How does a binder grip a surface that presents charge, aromatic rings and polar loops side by side? This site sets arginines and glutamates close to tyrosines, with loop backbone exposed at the edges. A good partner must answer each charge with its opposite, cover the rings and satisfy the backbone.

The target is a cupin domain-containing protein from bacteria, and the binder is an antibody Fv with two chains, VH and VL. Structures and outcomes alike are computed, not measured, so whether any design really binds is unknown. Antibody residues are numbered sequentially along each chain.

Target sequence: MNIFRLQQLTAEQAAGGRRYLEFLRASSLSAGLYVLPVSAIDTQQPHTEDEVYYVVQGRGMVQVASENRAIEPGTTIFVPARVAHRFHTITEELVLLVFFAPAEGSRAAS

Starting design: VH: QVQLVQSGAEVKKPGSSVKVSCKASGYTFTKYYINWVRQAPGQGLEWMGRVLPYDSNTDYAEKFKKRVTITADKSTSTAYMELSSLRSEDTAVYYCARAELKPYYFEYWGQGTLVTVSS VL: EIVLTQSPDFQSVTPKEKVTITCSANSALFNVYWYQQKPDQSPKLWVHGGEPVLSGVPSRFSGSGSGTDFTLTINSLEAEDAATYYCHHHYGGIATFGGGTKVEIK

In silico complex, binder last:
């Protein structure tokens, strides 16, 4: 049984000094914690897997392709494979759960 | 501490093959892509391909697709790049680099392996 | 396929002067990554987005740009900054590097 508690994940993410912490990897999915400070520039680039974000905390905007939307705690965002997206205009630190199906990096283009 | 340590320099004849190793330590080897990038003398960086050790998923640059094979051995935490049908223009330093998961930049690089192709 | 074109290929710059390096993409991107490489050394991740990645990267380096045009700026060149700089983008498992810009001290 794999149990992951947000408080422990947040502490591990902060101690590791990286915005993204992968905490689960299986053949069919992977999951991570993504933390973006106020005014951070999100430098992610398009990935090959479908992705779901869940906003645990914070406020800002998300751009998916050309569409922009405000986000707040409780927001769920689906990003199809290979679609460029970024978080921006971050006014309260974003704490995001991130799920890839299948596991991040497993379906890279030929 | 993350380290990527590559095999030593090699001298090869045209038409032969070379296999460069990249031994990883200080992290979970299966979680991260290993990329291969080469640099001919006085030239820029040229991406060749990558492997995810977890499932051996690979991607190759179109230029190298027919001549390069990139593999990973989970039991030794070692990635390999094999380039066949060598020509003089394949003379270069070959690097391995670990890509991050998000974002995808290459933070950790091997020391490079000089491969010289001459008759 | 993404193509990154850097300019200039080469700059010789007086110490303490500003250096600007450009990276142009053939399609709109949100960002690029920048690497520094000194002779006979491996490349080092240097800048991503607008700021230095590692604590050892001086604050005189900054990145900017959006769409198809990106810049790396050194606002006051130091002798230790003489190197070749590369831009990089990843799209769907494929990595692309710019051709590089060599910066020398005049």
């Amino acid at each position: 049984m794999n149990i992951f508690r947000l408080q422990q994940l947040t502490a591990e993410q902060a101690a590791g000094g990286r915005r993204y912490l992968e905490f689960l990897r299986a053949s069919s999915l992977s999951a991570g914690l993504y933390v973006l400070p106020v005014s951070a520039i999100d430098t992610q680039q398009p990935h090959t897997e479908d992705e779901v974000y869940y906003v645990v905390q914070g406020r800002g905007m998300v751009q998916v392709a050309s569409e922009n939307r405000a986000i707040e705690p409780g927001t769920t965002i689906f990003v199809p494979a290979r679609v460029a997206h970024r978080f921006h205009t971050i006014t309260e630190e974003l704490v995001l759960l991130v799920f890839f199906a299948p596991a991040e990096g497993s379906r890279a283009a030929s | 501490q993350v380290q990527l340590v590559q095999s030593g320099a090699e001298v090869k004849k045209p038409g032969s093959s070379v296999k460069v190793s990249c031994k990883a330590s200080g992290y979970t080897f299966t979680k991260y892509y290993i990329n291969w990038v080469r640099q001919a003398p006085g030239q820029g960086l040229e991406w060749m391909g990558r492997v995810l050790p977890y499932d051996s998923n690979t991607d190759y640059a179109e230029k190298f697709k027919k001549r390069v094979t990139i593999t990973a051995d989970k039991s030794t935490s070692t990635a390999y790049m094999e380039l066949s049908s060598l020509r003089s223009e394949d003379t270069a330093v070959y690097y391995c680099a670990r890509a991050e998961l998000k974002p995808y930049y290459f933070e950790y690089w091997g020391q490079g392996t000089l491969v010289t192709v001459s008759s | 396929e993404i193509v990154l074109t850097q300019s200039p290929d080469f700059q010789s710059v007086t110490p303490k002067e500003k250096v600007t390096i450009t990276c142009s993409a053939n399609s709109a991107l949100f960002n690029v990554y920048w690497y520094q490489q000194k002779p006979d050394q491996s490349p080092k991740l240097w800048v991503h987005g607008g700021e230095p990645v590692l604590s050892g990267v001086p604050s005189r380096f900054s990145g900017s740009g959006s769409g198809t045009d990106f810049t790396l700026t050194i606002n006051s060149l130091e002798a230790e900054d003489a190197a070749t700089y590369y831009c990089h983008h990843h799209y769907g498992g494929i990595a692309t590097f710019g051709g590089g810009t060599k910066v020398e001290i005049k």

In the starting model, VH K102 pairs with target E51 amid target Y20, Y34 and F100, while VH E100 and E107 pair with target R18. VL F30 covers target Q63, A84, H85 and R86. The starting design is the first current lead.

## VH L101->V

What happens when L101, in CDR-H3, becomes the smaller valine?

Prediction: the mutation is expected to hurt, and the current lead stays. L101 packs against target Y20, and the model finds no reliable placement for V101. A likely reason is size: valine offers less greasy surface to the tyrosine ring.

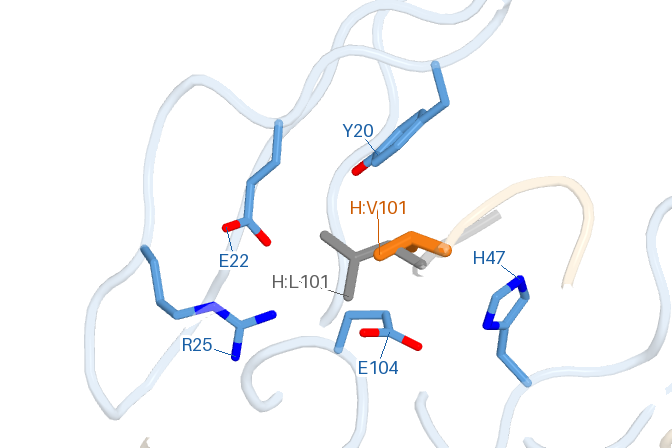
Close-up of VH L101->V, with the old side chain gray, the new one orange and target residues, including Y20, E22 and E104, blue. In every panel, a dashed line is a polar contact in that particular model; the text goes by what most predictions agree on, which may be fewer bonds.

## VH E100->R + L101->Y

Can CDR-H3 take an arginine at 100 together with a tyrosine at 101?

Prediction: this design scores far below the current lead, which is kept. E100 forms a salt bridge with target R18, and L101 packs on target Y20; neither replacement is placed with confidence. R100 probably repels target R18, since both are positive, but the pair cannot show how much Y101 contributes.

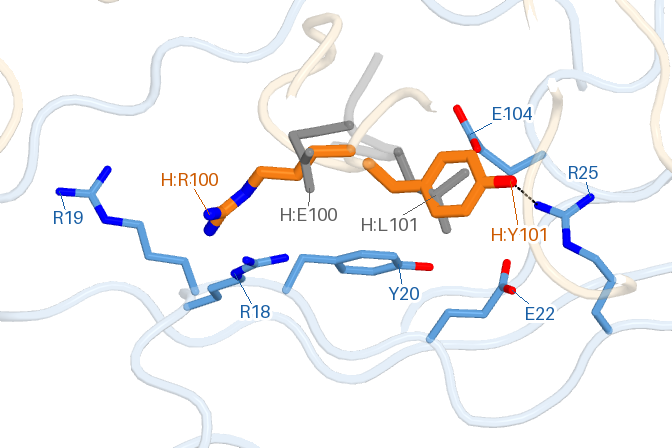
Close-up of VH E100->R + L101->Y, with target residues including R18, Y20 and E22.

## VL Y33->F

Does Y33, in CDR-L1, need its hydroxyl?

Prediction: the mutation is predicted to be advantageous, and this design becomes the current lead. Y33 hydrogen-bonds to the backbone of target T43 and packs on target T43 and Q45. F33 gives up the hydrogen bond but keeps the packing, so the ring may matter more than the hydroxyl here. Elsewhere, VH K31 gains a salt bridge with target E12, and VH Y54 gains a hydrogen bond to the backbone of target R25.

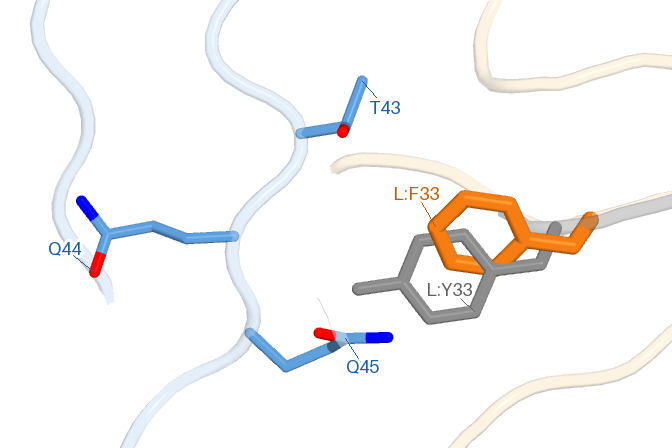
Close-up of VL Y33->F, with target residues T43, Q44 and Q45.

## VH Y54->H + VL G92->S

What if Y54, in CDR-H2, becomes histidine while G92, in CDR-L3, becomes serine?

Prediction: the pair is predicted to diminish binding severely, so the lead is unchanged. Y54 packs on target R25 and hydrogen-bonds to its backbone, whereas G92 only grazes target T48 and A108. Neither new side chain settles into a trusted position. Histidine's smaller ring may cover the arginine less well, though the serine could equally be at fault.

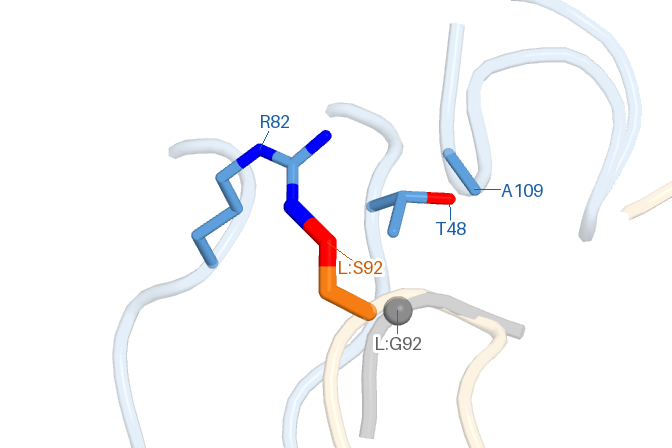
Close-up of VL G92->S from this paired design, with target residues T48, R82 and A109.

## VH L52->I + VL N31->F

Can CDR-H2 swap leucine for isoleucine at 52 while CDR-L1 swaps asparagine for phenylalanine at 31?

Prediction: the pair is predicted to be tolerated, scoring about level with the current lead, which is not replaced. L52 packs on target R25, but I52 packs on target G105 instead. N31 hydrogen-bonds to the backbone of target T43; F31 loses that bond and spreads over target T43, Q44 and Q45. Greasy contact plausibly makes up for the lost polar one.

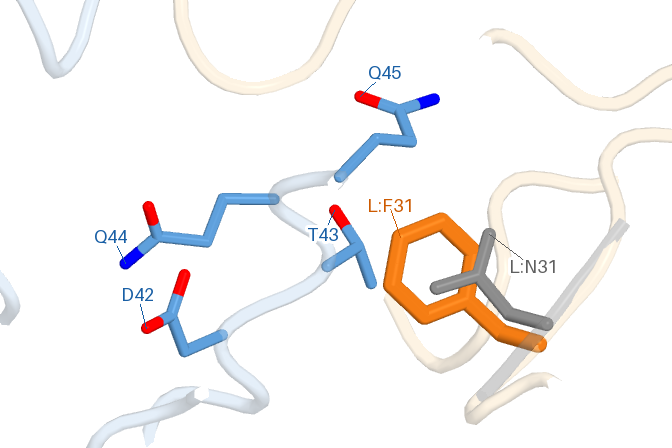
Close-up of VL N31->F from this paired design, with target residues D42, T43, Q44 and Q45.

## VH Y104->F

Is the hydroxyl of Y104, in CDR-H3, dispensable?

Prediction: the mutation is predicted to be strongly damaging, and the current lead stands. The listed contact is a hydrogen bond from Y104's own backbone to target Q45, which a side-chain change does not directly remove. The contacts therefore leave the result largely unexplained, although losing a polar hydroxyl in a polar setting may play a part. F104 has no dependable pose.

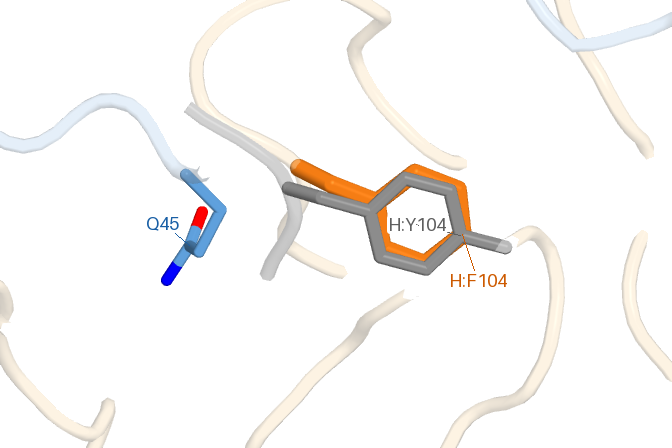
Close-up of VH Y104->F, with target residue Q45.

## VL F30->L + I94->M

Can leucine replace the aromatic F30 in CDR-L1 while methionine replaces I94 in CDR-L3?

Prediction: this design is expected to hurt binding badly, and it is set aside. F30 packs on target A84, H85 and R86, while I94 makes no steady contact. Neither replacement can be placed reliably. Leucine lacks the flat ring that phenylalanine lays against this patch, which may explain the drop, but I94->M is not tested alone.

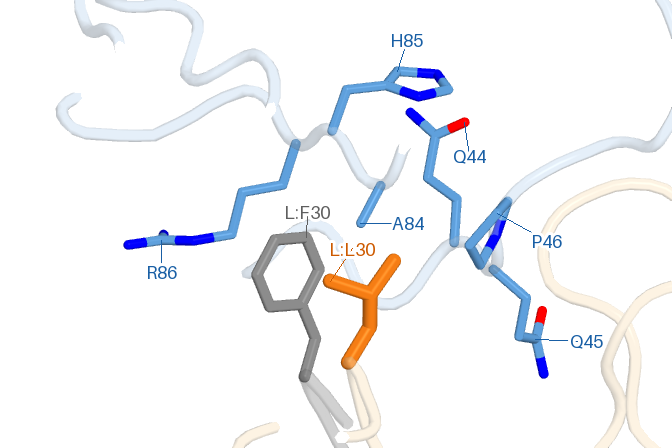
Close-up of VL F30->L laid onto the earlier design's pose, with target residues including A84, H85 and R86.

## VH Y33->L + Y54->H

What if VH loses two tyrosines, Y33 in CDR-H1 to leucine and Y54 in CDR-H2 to histidine?

Prediction: the design scores far below the current lead, which carries on. Y33 lies only at the fringe of target E104 and G105, while Y54 packs on target R25 and hydrogen-bonds to its backbone. The model trusts no position for either new residue. Two polar aromatic side chains disappear together, a plausible cause that cannot be divided between them.

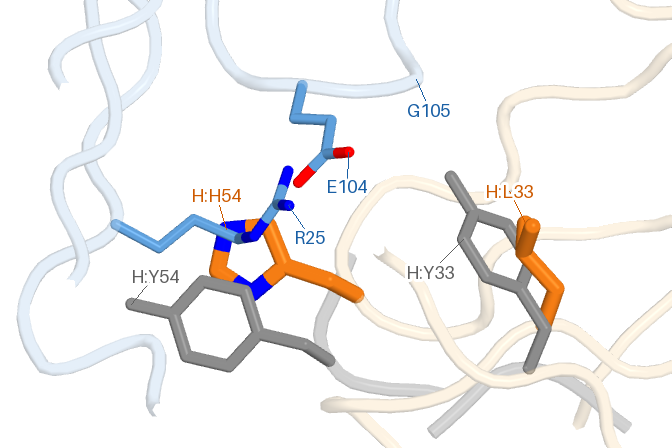
Close-up of VH Y33->L + Y54->H, with target residues R25, E104 and G105.

## VH R50->S

Does R50, in CDR-H2, earn its place, or will a small serine do?

Prediction: the mutation is predicted to diminish binding sharply, so R50 stays in the lead. That is more than the contacts explain, because R50 only brushes target G105 and A108. Serine is shorter and uncharged, so lost reach may matter. No confident placement is available for S50.

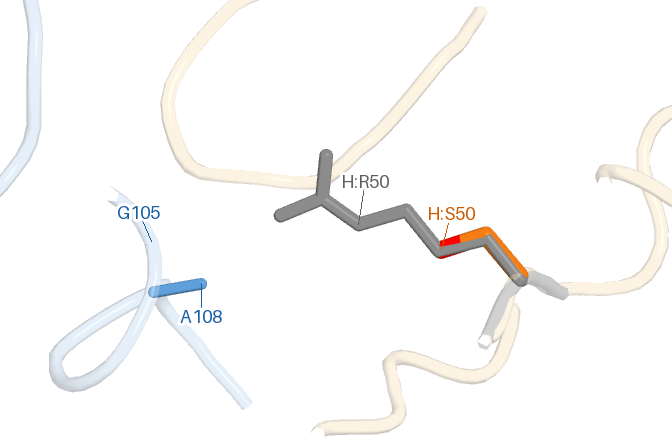
Close-up of VH R50->S laid onto the earlier design's pose, with target residues G105 and A108.

## VH E100->G

What remains at position 100 of CDR-H3 if its side chain is removed?

Prediction: the mutation is predicted to be heavily damaging, and the current lead keeps E100. There, E100 packs on target R18 and forms a salt bridge with it. Glycine has no charge to offer, so an unanswered arginine is the likely reason. The variant's loop is not modelled reliably at this point.

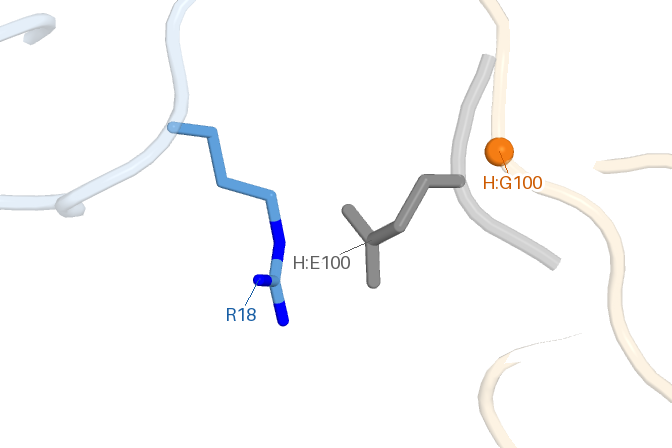
Close-up of VH E100->G, with target residue R18.

## VH L52->D + K102->M

Can CDR-H2 accept an aspartate at 52 while CDR-H3 trades its lysine at 102 for methionine?

Prediction: the pair is expected to hurt greatly, and the lead is retained. L52 packs on target R25. K102 forms a salt bridge with target E51, hydrogen-bonds to target Q44, H47 and Y53, and packs among target Y20 and Y34. Methionine cannot supply the positive charge that target E51 calls for, a probable cause, though D52 may add to the loss. Neither new contact is resolved.

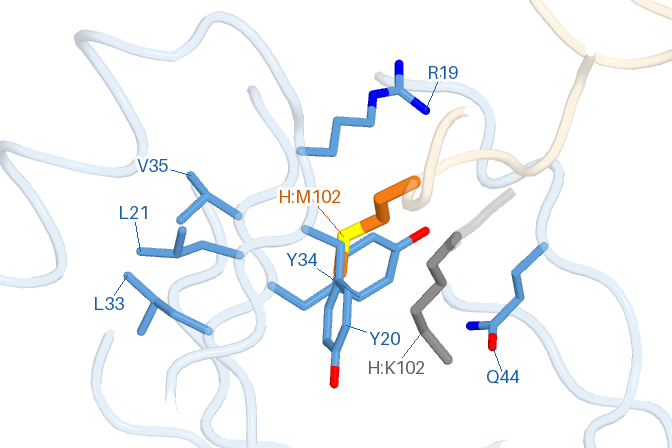
Close-up of VH K102->M laid onto the earlier design's pose, with target residues including Y20, Y34 and Q44.

## VH Y54->F + VL N31->G

What if Y54 keeps its ring but loses its hydroxyl, while N31 in CDR-L1 loses its side chain?

Prediction: the two mutations are predicted to be tolerated, with no real change, and the current lead remains. F54 still packs on target R25 without the hydrogen bond to its backbone. G31 has no steady contact, where N31 packs on target T43 and hydrogen-bonds to its backbone. The surviving ring contact may be what holds the design level.

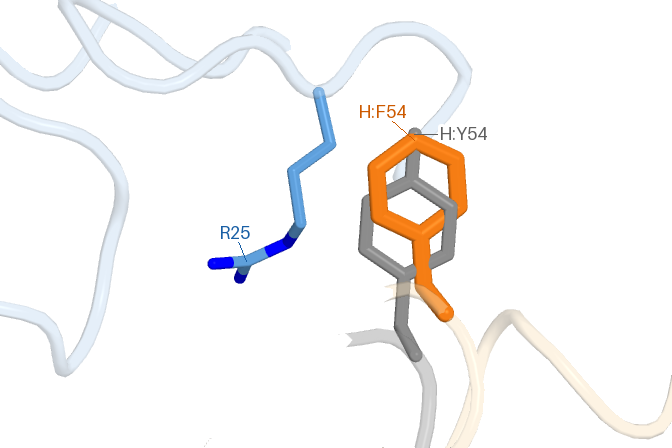
Close-up of VH Y54->F from this paired design, with target residue R25.

## VH R98->F + VL F30->W

Does it pay to remove a positive charge at R98 in CDR-H3 while enlarging F30 to tryptophan in CDR-L1?

Prediction: this design scores far below the current lead and is not adopted. R98 sits near the like-charged target R18, so removing it might look attractive. F30 packs on target A84, H85 and R86, where the bulkier tryptophan may fit poorly. Neither new residue is confidently placed, and the two effects cannot be separated.

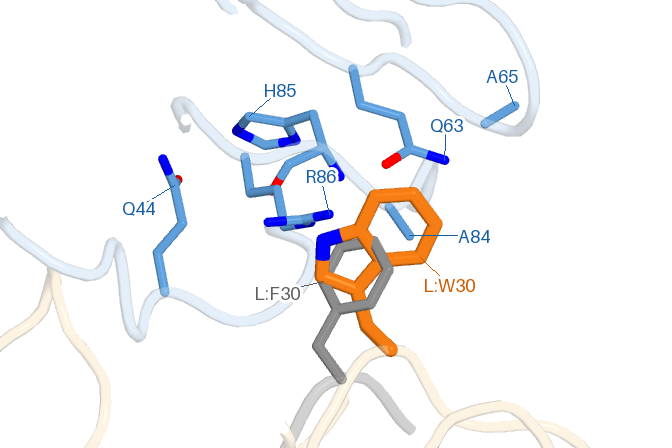
Close-up of VL F30->W from this paired design, with target residues including A84, H85 and R86.

## VL N31->Y + A95->P

What does a tyrosine at 31 in CDR-L1 do alongside a proline at 95 in CDR-L3?

Prediction: the pair is predicted to boost binding by a large margin, and it becomes the current lead. N31 packs on target T43 and hydrogen-bonds to its backbone; Y31 packs on target I41 and T43. Position 95 makes no steady contact before or after. The added aromatic surface is a plausible contributor, but proline's share is unknown. VH R50 also gains a hydrogen bond to the backbone of target G105.

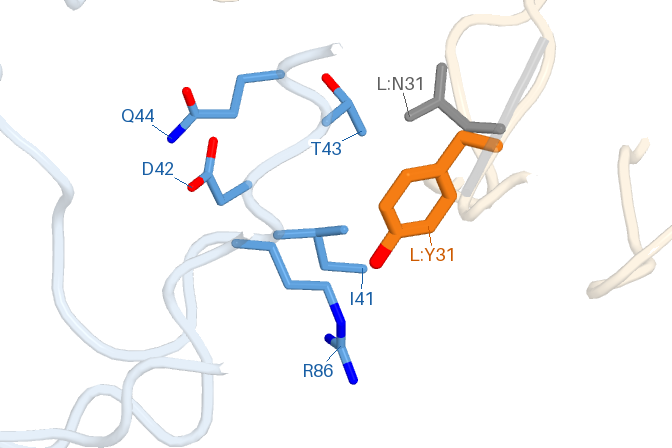
Close-up of VL N31->Y from this paired design, with target residues including I41, T43 and Q44.

## VH K31->Y

Can tyrosine stand in for K31 in CDR-H1?

Prediction: the mutation is predicted to be severely damaging, and K31 is kept. K31 makes only light contact with target E12 and E22. Both are acidic, so losing a positive charge beside them is the likeliest explanation, although such slight contact hardly accounts for so large a fall. Y31 has no dependable position.

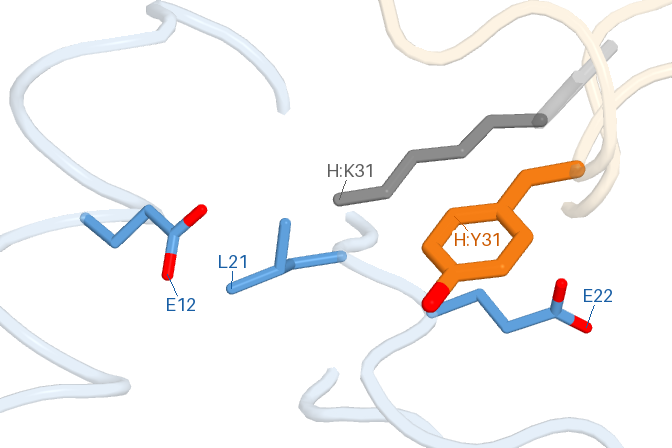
Close-up of VH K31->Y, with target residues E12, L21 and E22.

## VH P103->L + VL F33->Y

What if P103 in CDR-H3 becomes leucine while position 33 in CDR-L1 returns to tyrosine?

Prediction: the pair is expected to help, and this design takes over as the current lead. P103 packs on target T43, whereas L103 packs on target Y34 and Q44. F33 packs on target T43; Y33 keeps that and adds hydrogen bonds to its side chain and backbone. New greasy and polar contacts may both contribute, but the pair does not say which matters more.

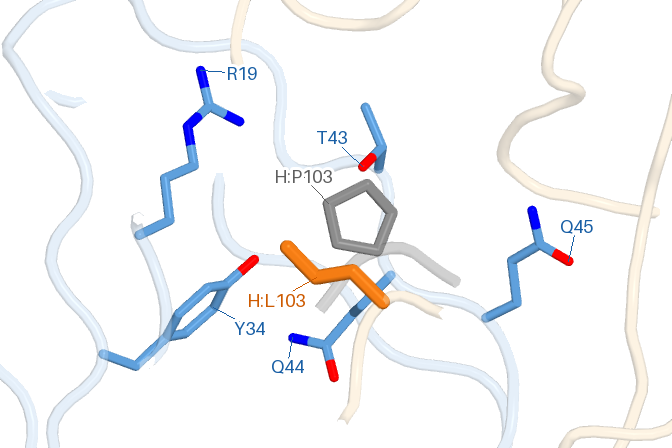
Close-up of VH P103->L from this paired design, with target residues including Y34, T43 and Q44.

## The final design

Which design finishes ahead? The last one, predicted to score far above the start. It differs from the starting sequence by VH P103->L, VL N31->Y and VL A95->P, since VL position 33 is tyrosine again.

Final design: VH: QVQLVQSGAEVKKPGSSVKVSCKASGYTFTKYYINWVRQAPGQGLEWMGRVLPYDSNTDYAEKFKKRVTITADKSTSTAYMELSSLRSEDTAVYYCARAELKLYYFEYWGQGTLVTVSS VL: EIVLTQSPDFQSVTPKEKVTITCSANSALFYVYWYQQKPDQSPKLWVHGGEPVLSGVPSRFSGSGSGTDFTLTINSLEAEDAATYYCHHHYGGIPTFGGGTKVEIK

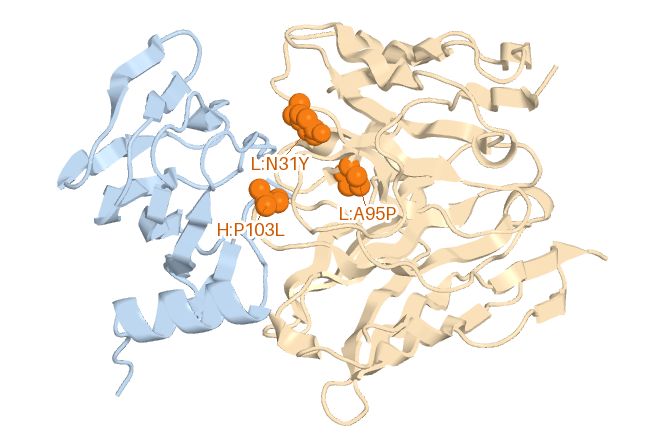
The whole final complex, with the target pale blue, the binder pale orange and the side chains that differ from the start as orange spheres.

## What this target wants from a binder

Which positions carry the interface? In CDR-H3, the predictions favor lysine at VH 102, where it meets target E51 among aromatic rings, and leucine at VH 101 beside target Y20. They also favor a glutamate at VH 100: glycine alone is predicted to be costly, though the salt bridge with target R18 that E100 makes earlier is not listed in the final model, where E107 makes one. Tyrosine is favored over phenylalanine at VH 104.

What suits the rest of VH? Positive residues at 31 and 50 are favored, even where their contacts look slight. An aromatic ring at 54 suits target R25; phenylalanine appears tolerable, while histidine appears only in failing pairs.

And VL? Phenylalanine is the favored choice at 30, though leucine and tryptophan are tried only with partners. Position 31 is permissive and may reward tyrosine. At 33 an aromatic ring is favored, with or without the hydroxyl.

What should be avoided? The predictions warn against shrinking L101, stripping charge from K31 or E100, and trimming R50. Placing positive charge opposite target R18, or losing it opposite target E51, also looks unwise, though those cases come from paired mutations and remain less certain.